User: The target is CheW, a chemotaxis protein from Bacillota, and the binder is a nanobody.

Target: MAERQYVIFKLCGEEYGVAIQHVQEITEYKQATSVPNVPDFIEGIINLRGNITPIVSLKKKFNLQEKEIKESNRIIIINLMDKQVGFIVDDASQVLTMDEKQIENPPELLTGIERQYIIGIGKVDEKIIILLDLEKILTEKEKQEIQAM

Starting design: QVQLVESGGGLVQPGGSLRLSCAASGFTFSSSSMWQMGWFRQAPGQGLEAVAAIALGIEMTYYADSVKGRFTISRDNSKNTLYLQMNSLRAEDTAVYYCAARDYINFLDLLGMDYWGQGTLVTVSS

In silico complex, binder last:
């Protein structure tokens, strides 16, 4: 299997990709209801067609500049240990197919925990796309906290 | 109120072509980027099968293995209409074809559609 499809999303103007097989759905932004005693990057919960879904801010998790929510904002839903978890992104309108020759190893300059969730750098038509494993963005403790929610 | 109306079914010889249309109302393709639509079919005595699907706001299509290279899903936003171009038709393509839609995109399960048309019969025989 030489090719995989990635959902392309944006955070602060930079393009990121997540393997489509990990994406359960993509939906419009919904304002999360705050929940007390959760980490700062947990925006809260939403009711997604009857499912209480925790919402994660990738900008807070990555220490990026937070900006006003726009109509173009989306929530990417994955299944994390049998629970739906949403990730707020600036845009999610594109799917790209990449083969392994278009993907390079993460830069050697990465020294923190981001080594765990950045799985590669995609190069497509002069674009640089940071490939993520969204399940690995959360620590085991954080996954347990989301499971308890 | 969302409505889907299929047309274009009929009798065709093996190797022939048909184009199915699904006129949609109650939502607008150009302003419904989070919607997903598809074509589904049910042959006599068989279960429902997803044939092809498209996300309205994401460049993604799905095709069943049995139709890849022969069928093409497309849409015309100005006419609010979904299409299925069926080429090189075979007897096993005989079925009632349904257009369906929902207001969210799910890449892992295509069968959870909320809105369905009444179906159009396609018969492929000599």
């Amino acid at each position: 299997m030489a090719e995989r499809q990635y959902v392309i999303f944006k955070l602060c103007g930079e393009e990121y990709g997540v393997a489509i097989q990990h994406v359960q759905e993509i939906t419009e932004y919904k304002q999360a209801t705050s929940v007390p005693n959760v980490p700062d990057f947990i925006e809260g919960i939403i009711n997604l067609r009857g499912n209480i879904t925790p919402i994660v801010s990738l900008k807070k998790k990555f220490n990026l500049q937070e900006k006003e929510i726009k109509e173009s904002n989306r929530i990417i839903i994955i299944n994390l240990m049998d629970k739906q978890v949403g990730f707020i992104v600036d845009d999610a309108s594109q799917v790209l197919t990449m083969d392994e020759k278009q993907i390079e190893n993460p830069p050697e300059l990465l020294t923190g925990i981001e080594r765990q969730y950045i799985i590669g750098i995609g190069k497509v038509d002069e674009k640089i796309i940071i490939l993520l494993d969204l399940e690995k963005i959360l620590t085991e403790k954080e996954k347990q906290e989301i499971q308890a929610m | 109120q969302v409505q889907l109306v299929e047309s274009g079914g009929g009798l065709v010889q093996p190797g022939g072509s048909l184009r199915l249309s699904c006129a949609a109302s109650g939502f607008t393709f150009s302003s419904s980027s989070m919607w997903q639509m598809g074509w589904f079919r049910q042959a006599p005595g068989q279960g429902l099968e997803a044939v092809a699907a498209i996300a309205l706001g994401i460049e993604m299509t799905y095709y069943a293995d049995s139709v890849k290279g022969r069928f093409t899903i497309s849409r015309d936003n100005s006419k609010n209409t979904l299409y299925l171009q069926m080429n090189s038709l075979r007897a096993e393509d005989t079925a009632v074809y349904y257009c369906a839609a929902r207001d969210y995109i799910n890449f892992l399960d295509l069968l959870g559609m909320d809105y369905w048309g009444q179906g159009t019969l396609v018969t492929v025989s000599s």

Where is the site?

Reply: It lies mainly on CheW's strands, at Q5, V7, Q24 to E28, R74, Q94 and V95, with helical residues I20 to H22 and loop residues V23, R49, A92 and S93. Numbering is sequential along each chain, with no antibody scheme. All structures and binding effects here come from computation rather than measurement.

User: What's I105L in the binder's CDR3 likely to do to binding?

Reply: Likely diminish it. I105 forms a backbone-to-backbone hydrogen bond with target I26. The leucine variant cannot be placed reliably, so the cause is unclear, and the start remains the running best.

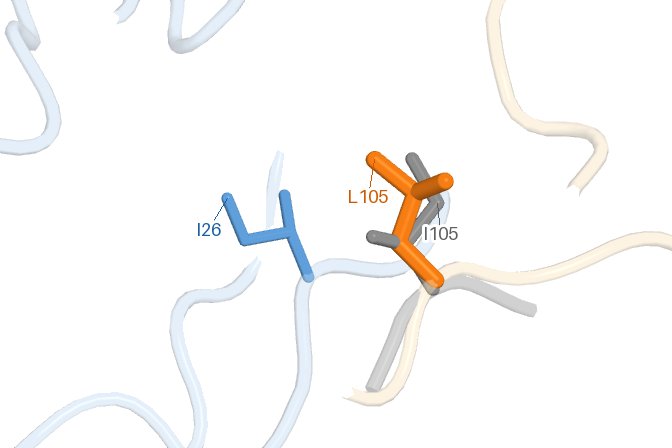
I105L beside target I26, with the old side chain gray, the new one orange and the target blue. These views use one predicted model apiece and draw its polar contacts as dashes; a bond that most other predictions lack is treated as absent in the text.

User: Is Y104D enhancing, neutral or detrimental?

Reply: Detrimental, by prediction. This CDR3 tyrosine rests against target E25 and R49. Aspartate might be repelled by E25, but there is no dependable pose to check.

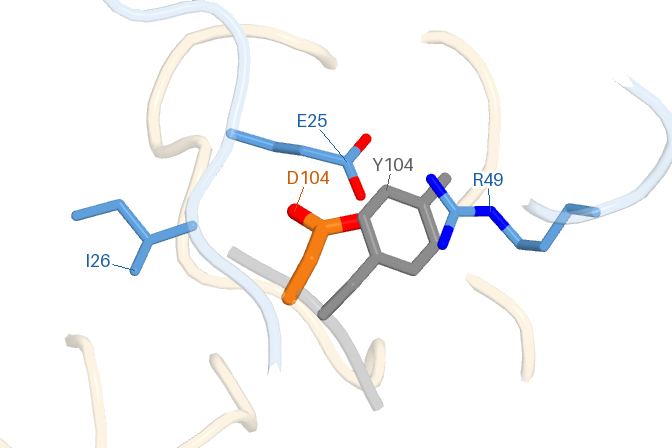
Y104D laid onto the earlier design's pose, with target E25, I26 and R49.

User: Does Y104N leave binding unchanged?

Reply: No, predicted binding goes down, again with an uncertain pose. Asparagine is neutral, so charge alone is unlikely to explain both losses.

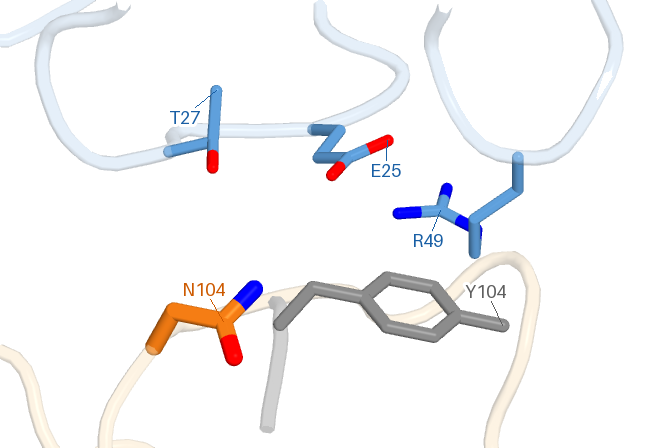
Y104N with target E25, T27 and R49.

User: How does binding shift, if at all, with I58H?

Reply: It is predicted to shift downward. I58, in CDR2, lies against target S93 and V95. A polar ring may suit that valine less well, though the variant's placement is unresolved.

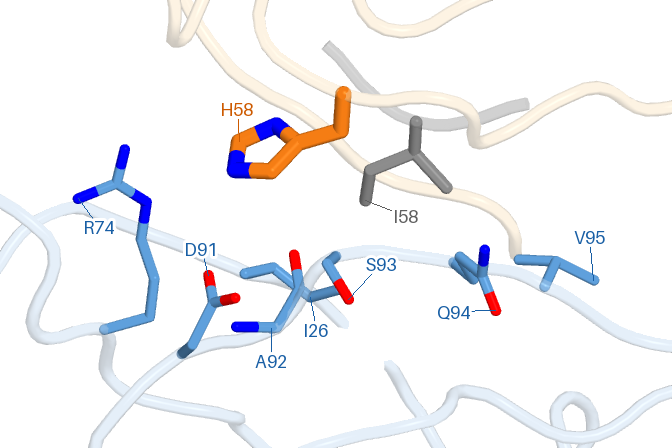
I58H with target residues including S93, Q94 and V95.

User: Is binding preserved with L108R?

Reply: Preserved and greatly improved, in the prediction. Leucine at this CDR3 position only leans on target Q24. Arginine keeps that contact and adds a hydrogen bond to the backbone of target Q21, suggesting that a long side chain with a donor suits this spot. This variant becomes the running best.

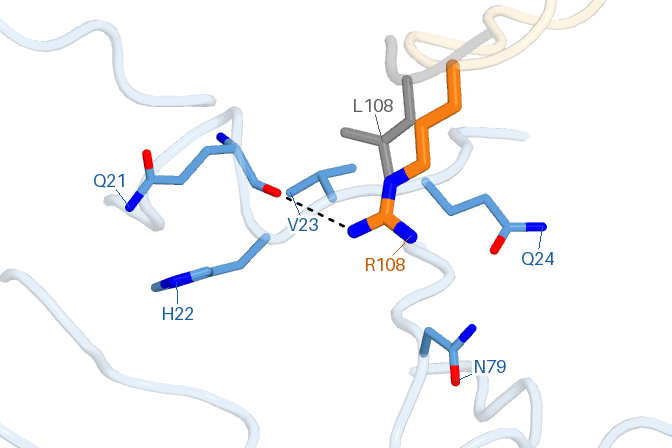
L108R with target Q21 to Q24 and N79.

User: With R108 carried forward, what's F107I likely to do to binding?

Reply: Likely diminish it. F107, in CDR3, nestles among the target's hydrophobic V7, I20, V23 and I26, and its backbone bonds to that of target Q24. Isoleucine keeps the bond but reaches only I20 and V23, so it probably underfills the patch. Other contacts shift too, with binder I58 leaving target V95 and binder M60 leaving target I20.

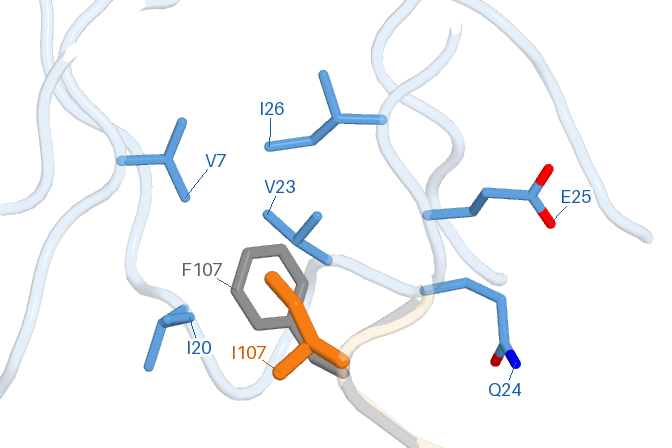
F107I with target V7, I20 and V23 to I26.

User: How would you classify Y104F?

Reply: Strongly detrimental to predicted affinity. In the running best, Y104 touches target E25, T27 and R49, and phenylalanine loses T27. The hydroxyl appears to matter in these polar surroundings, although the contacts hardly explain so large a drop.

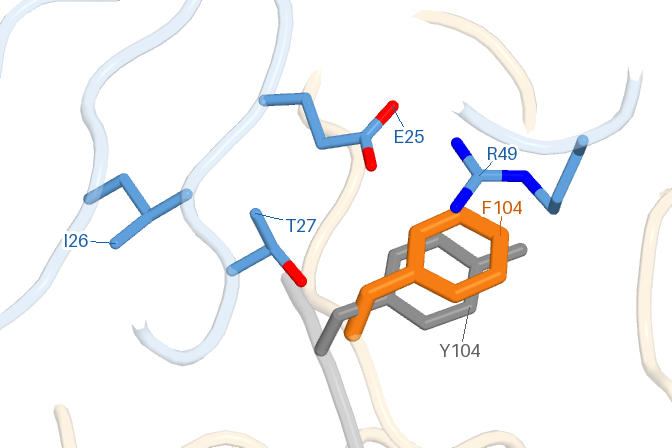
Y104F with target E25 to T27 and R49.

User: Does S33I leave binding unchanged?

Reply: No, computed binding goes down. This CDR1 serine only grazes target R74 and S93, while isoleucine presses against R74. A small polar residue may be the better neighbour for that charged side chain.

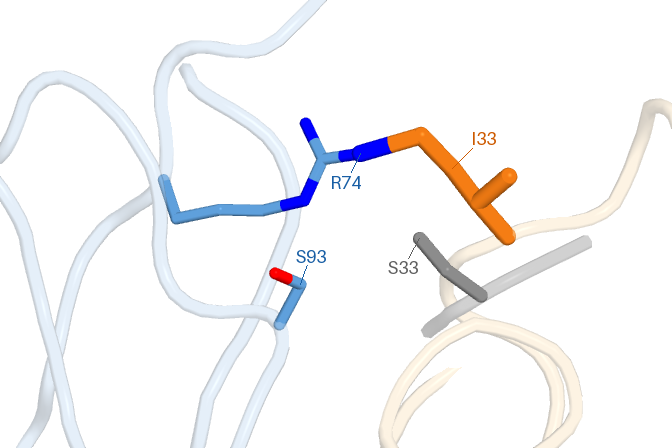
S33I with target R74 and S93.

User: Does binding shift with Y104T?

Reply: It shifts downward in the prediction. Threonine stays against target E25 and hydrogen-bonds to it and to the backbone of target I26. Those bonds apparently cannot replace the ring's packing against target T27 and R49.

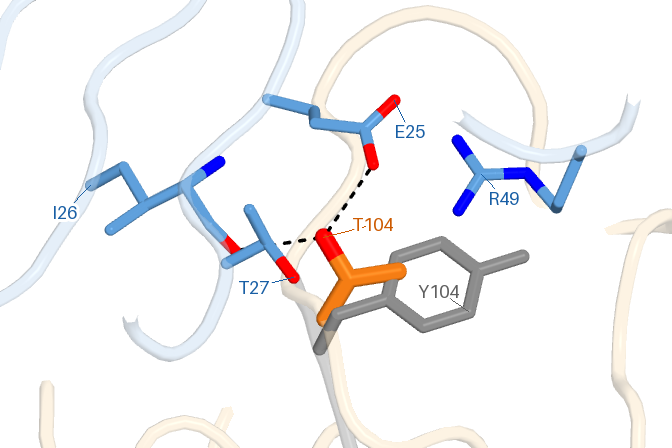
Y104T with target E25 to T27 and R49.

User: Is binding preserved with Y104N, now that the binder has R108?

Reply: No, predicted binding is sharply reduced. Asparagine hydrogen-bonds to target E25 but gives up tyrosine's packing against target E25, T27 and R49. Again, a polar bond seems a poor trade for broad contact.

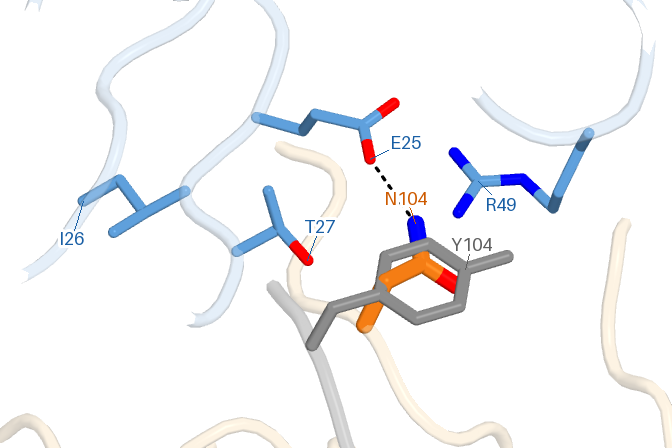
Y104N with target E25, I26, T27 and R49.

User: What's N106D likely to do to binding?

Reply: Likely diminish it greatly. N106, in CDR3, just brushes target Q24 and E25. Aspartate has nearly the same shape but puts a negative charge near E25, making repulsion a plausible cause. Binder Y104 also loses touch with target T27.

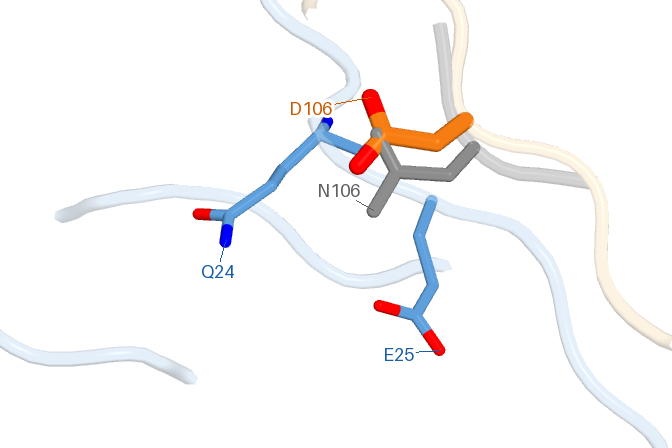
N106D with target Q24 and E25.

User: Is M60Y enhancing, neutral or detrimental?

Reply: Enhancing, as modelled. Methionine at this CDR2 position contacts target I20, whereas tyrosine spans I20 and V95, probably covering more hydrophobic surface. Binder M34 also picks up target T27. The change joins R108 in the running best.

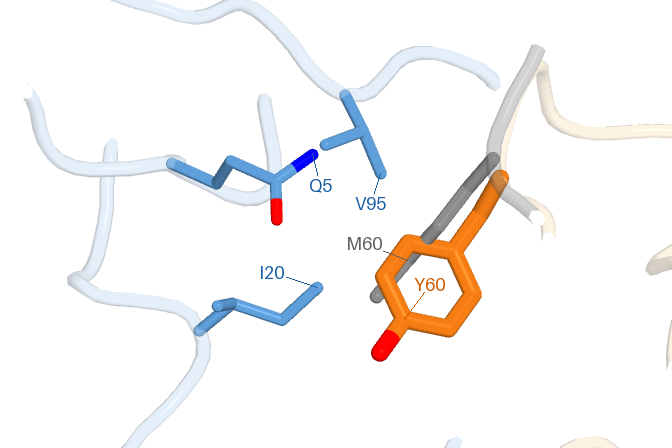
M60Y with target Q5, I20 and V95.

User: Does F107Y leave binding unchanged?

Reply: No, predicted binding falls steeply. Tyrosine retains the contacts with target V7, I20, V23 and I26 and the backbone bond to target Q24, so lost contacts do not explain it. Burying a hydroxyl among hydrophobic side chains may be the cost.

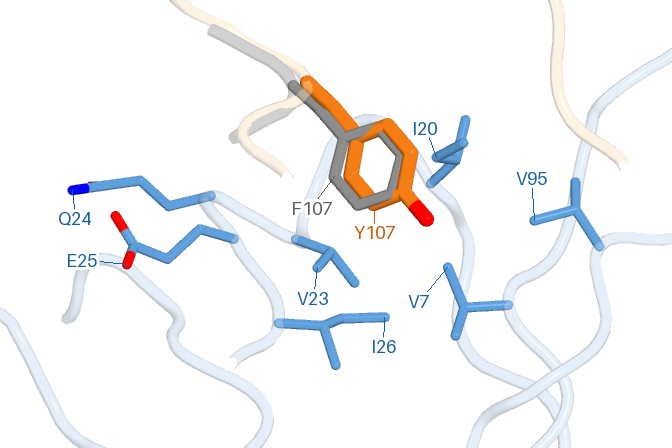
F107Y with target residues including V7, I20, V23 and I26.

User: How does binding shift, if at all, with R108Y?

Reply: It doesn't shift appreciably in the prediction. Like arginine, tyrosine bonds to the backbone of target Q21 and rests on Q24, and it adds target V23. This suggests that the hydrogen bond matters more than the charge. The running best keeps arginine.

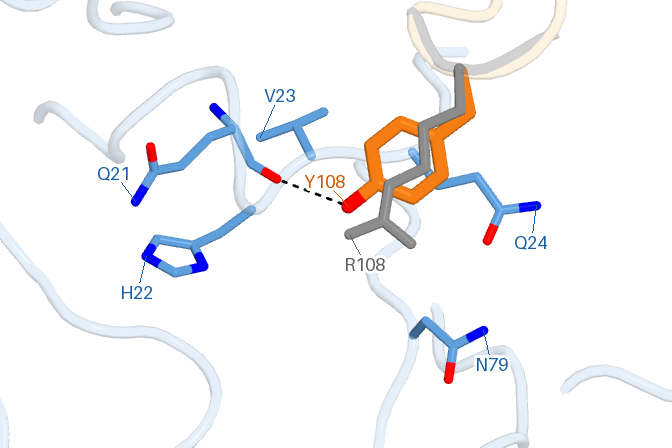
R108Y with target Q21 to Q24 and N79.

User: Is binding preserved with G57R?

Reply: No, it's predicted to be reduced. Glycine and arginine alike scarcely reach target S93 from this CDR2 position. In CDR1, binder W35 gains contact with target R74, but binder S33 loses its hydrogen bond to R74, and binder M34 leaves target I26 and T27. Arginine may unsettle that loop while adding little itself.

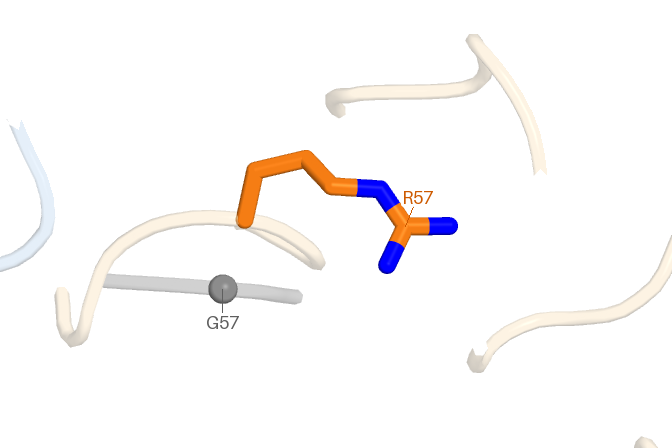
G57R, with no target residue close enough to be drawn.

User: What's G57L likely to do to binding?

Reply: Likely enhance it. Leucine settles against target S93, which glycine only skims. Binder S33 loses its bond to target R74 here too, so that loss alone is unlikely to explain the previous step. Leucine's advantage may be that it adds packing while binder M34 keeps its contacts. L57 enters the running best.

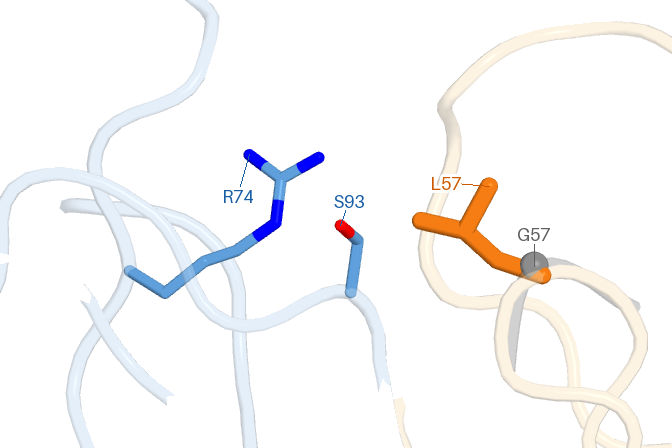
G57L with target R74 and S93.

User: With L57 in the binder, how would you classify R108Y?

Reply: Neutral again, by prediction. The bond to the backbone of target Q21 and the contact with Q24 persist, and touching target V23 brings no clear benefit. Arginine stays.

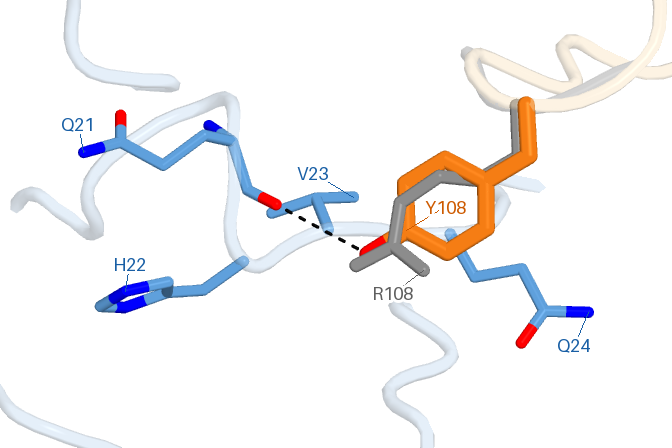
R108Y with target Q21 to Q24.

User: Does Y104H leave binding unchanged?

Reply: No, modelled binding goes down. Tyrosine here lies against target E25 and R49, while histidine keeps only R49. Its smaller ring may be unable to span both.

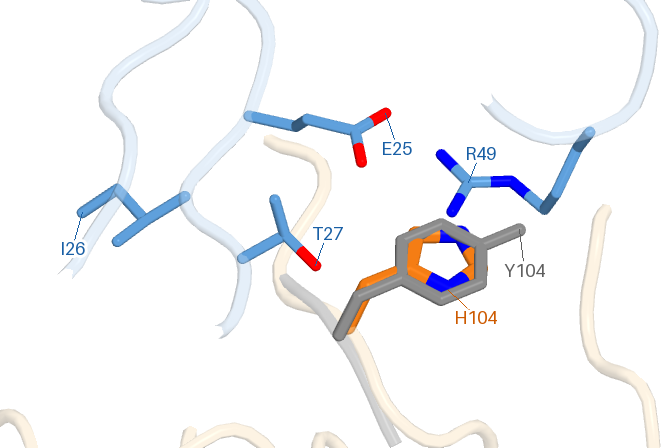
Y104H with target E25 to T27 and R49.

User: Which design ranks highest overall?

Reply: The one carrying G57L, M60Y and L108R. It is predicted to bind far better than the start, with moderate confidence in the modelled interface.

Final design: QVQLVESGGGLVQPGGSLRLSCAASGFTFSSSSMWQMGWFRQAPGQGLEAVAAIALLIEYTYYADSVKGRFTISRDNSKNTLYLQMNSLRAEDTAVYYCAARDYINFRDLLGMDYWGQGTLVTVSS

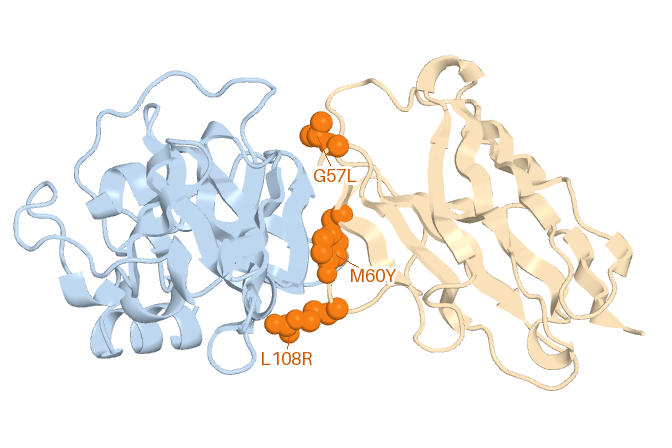
The whole final complex, with the target pale blue, the binder pale orange and the side chains that differ from the start as orange spheres.

User: What does this target want from a binder?

Reply: The predictions favor a CDR3 that pairs with the target's strand, with the backbones of binder I105 and F107 bonding to those of target I26 and Q24. Binder position 107 does best with phenylalanine in the hydrophobic patch, and 104 with tyrosine across target E25 and R49. Position 108 suits a long hydrogen-bond donor, arginine or tyrosine, that reaches the backbone of target Q21.

In CDR2 they favor hydrophobic and aromatic packing. In the final model, binder L57 sits on target S93, binder I58 on target S93 to V95, and binder Y60 on target I20 and Q5, no longer V95. From CDR1, M34 covers target I26, T27 and R74, and the backbone of binder S32 bonds to R74.

On the binder, the predictions argue most strongly against a hydroxyl on the ring at 107, a negative charge at 106, and phenylalanine or asparagine at 104. They also disfavor the other replacements tried at 104, along with S33I, G57R, I58H, I105L and F107I. An extra contact seems to help only where its chemistry suits the site and the important packing survives.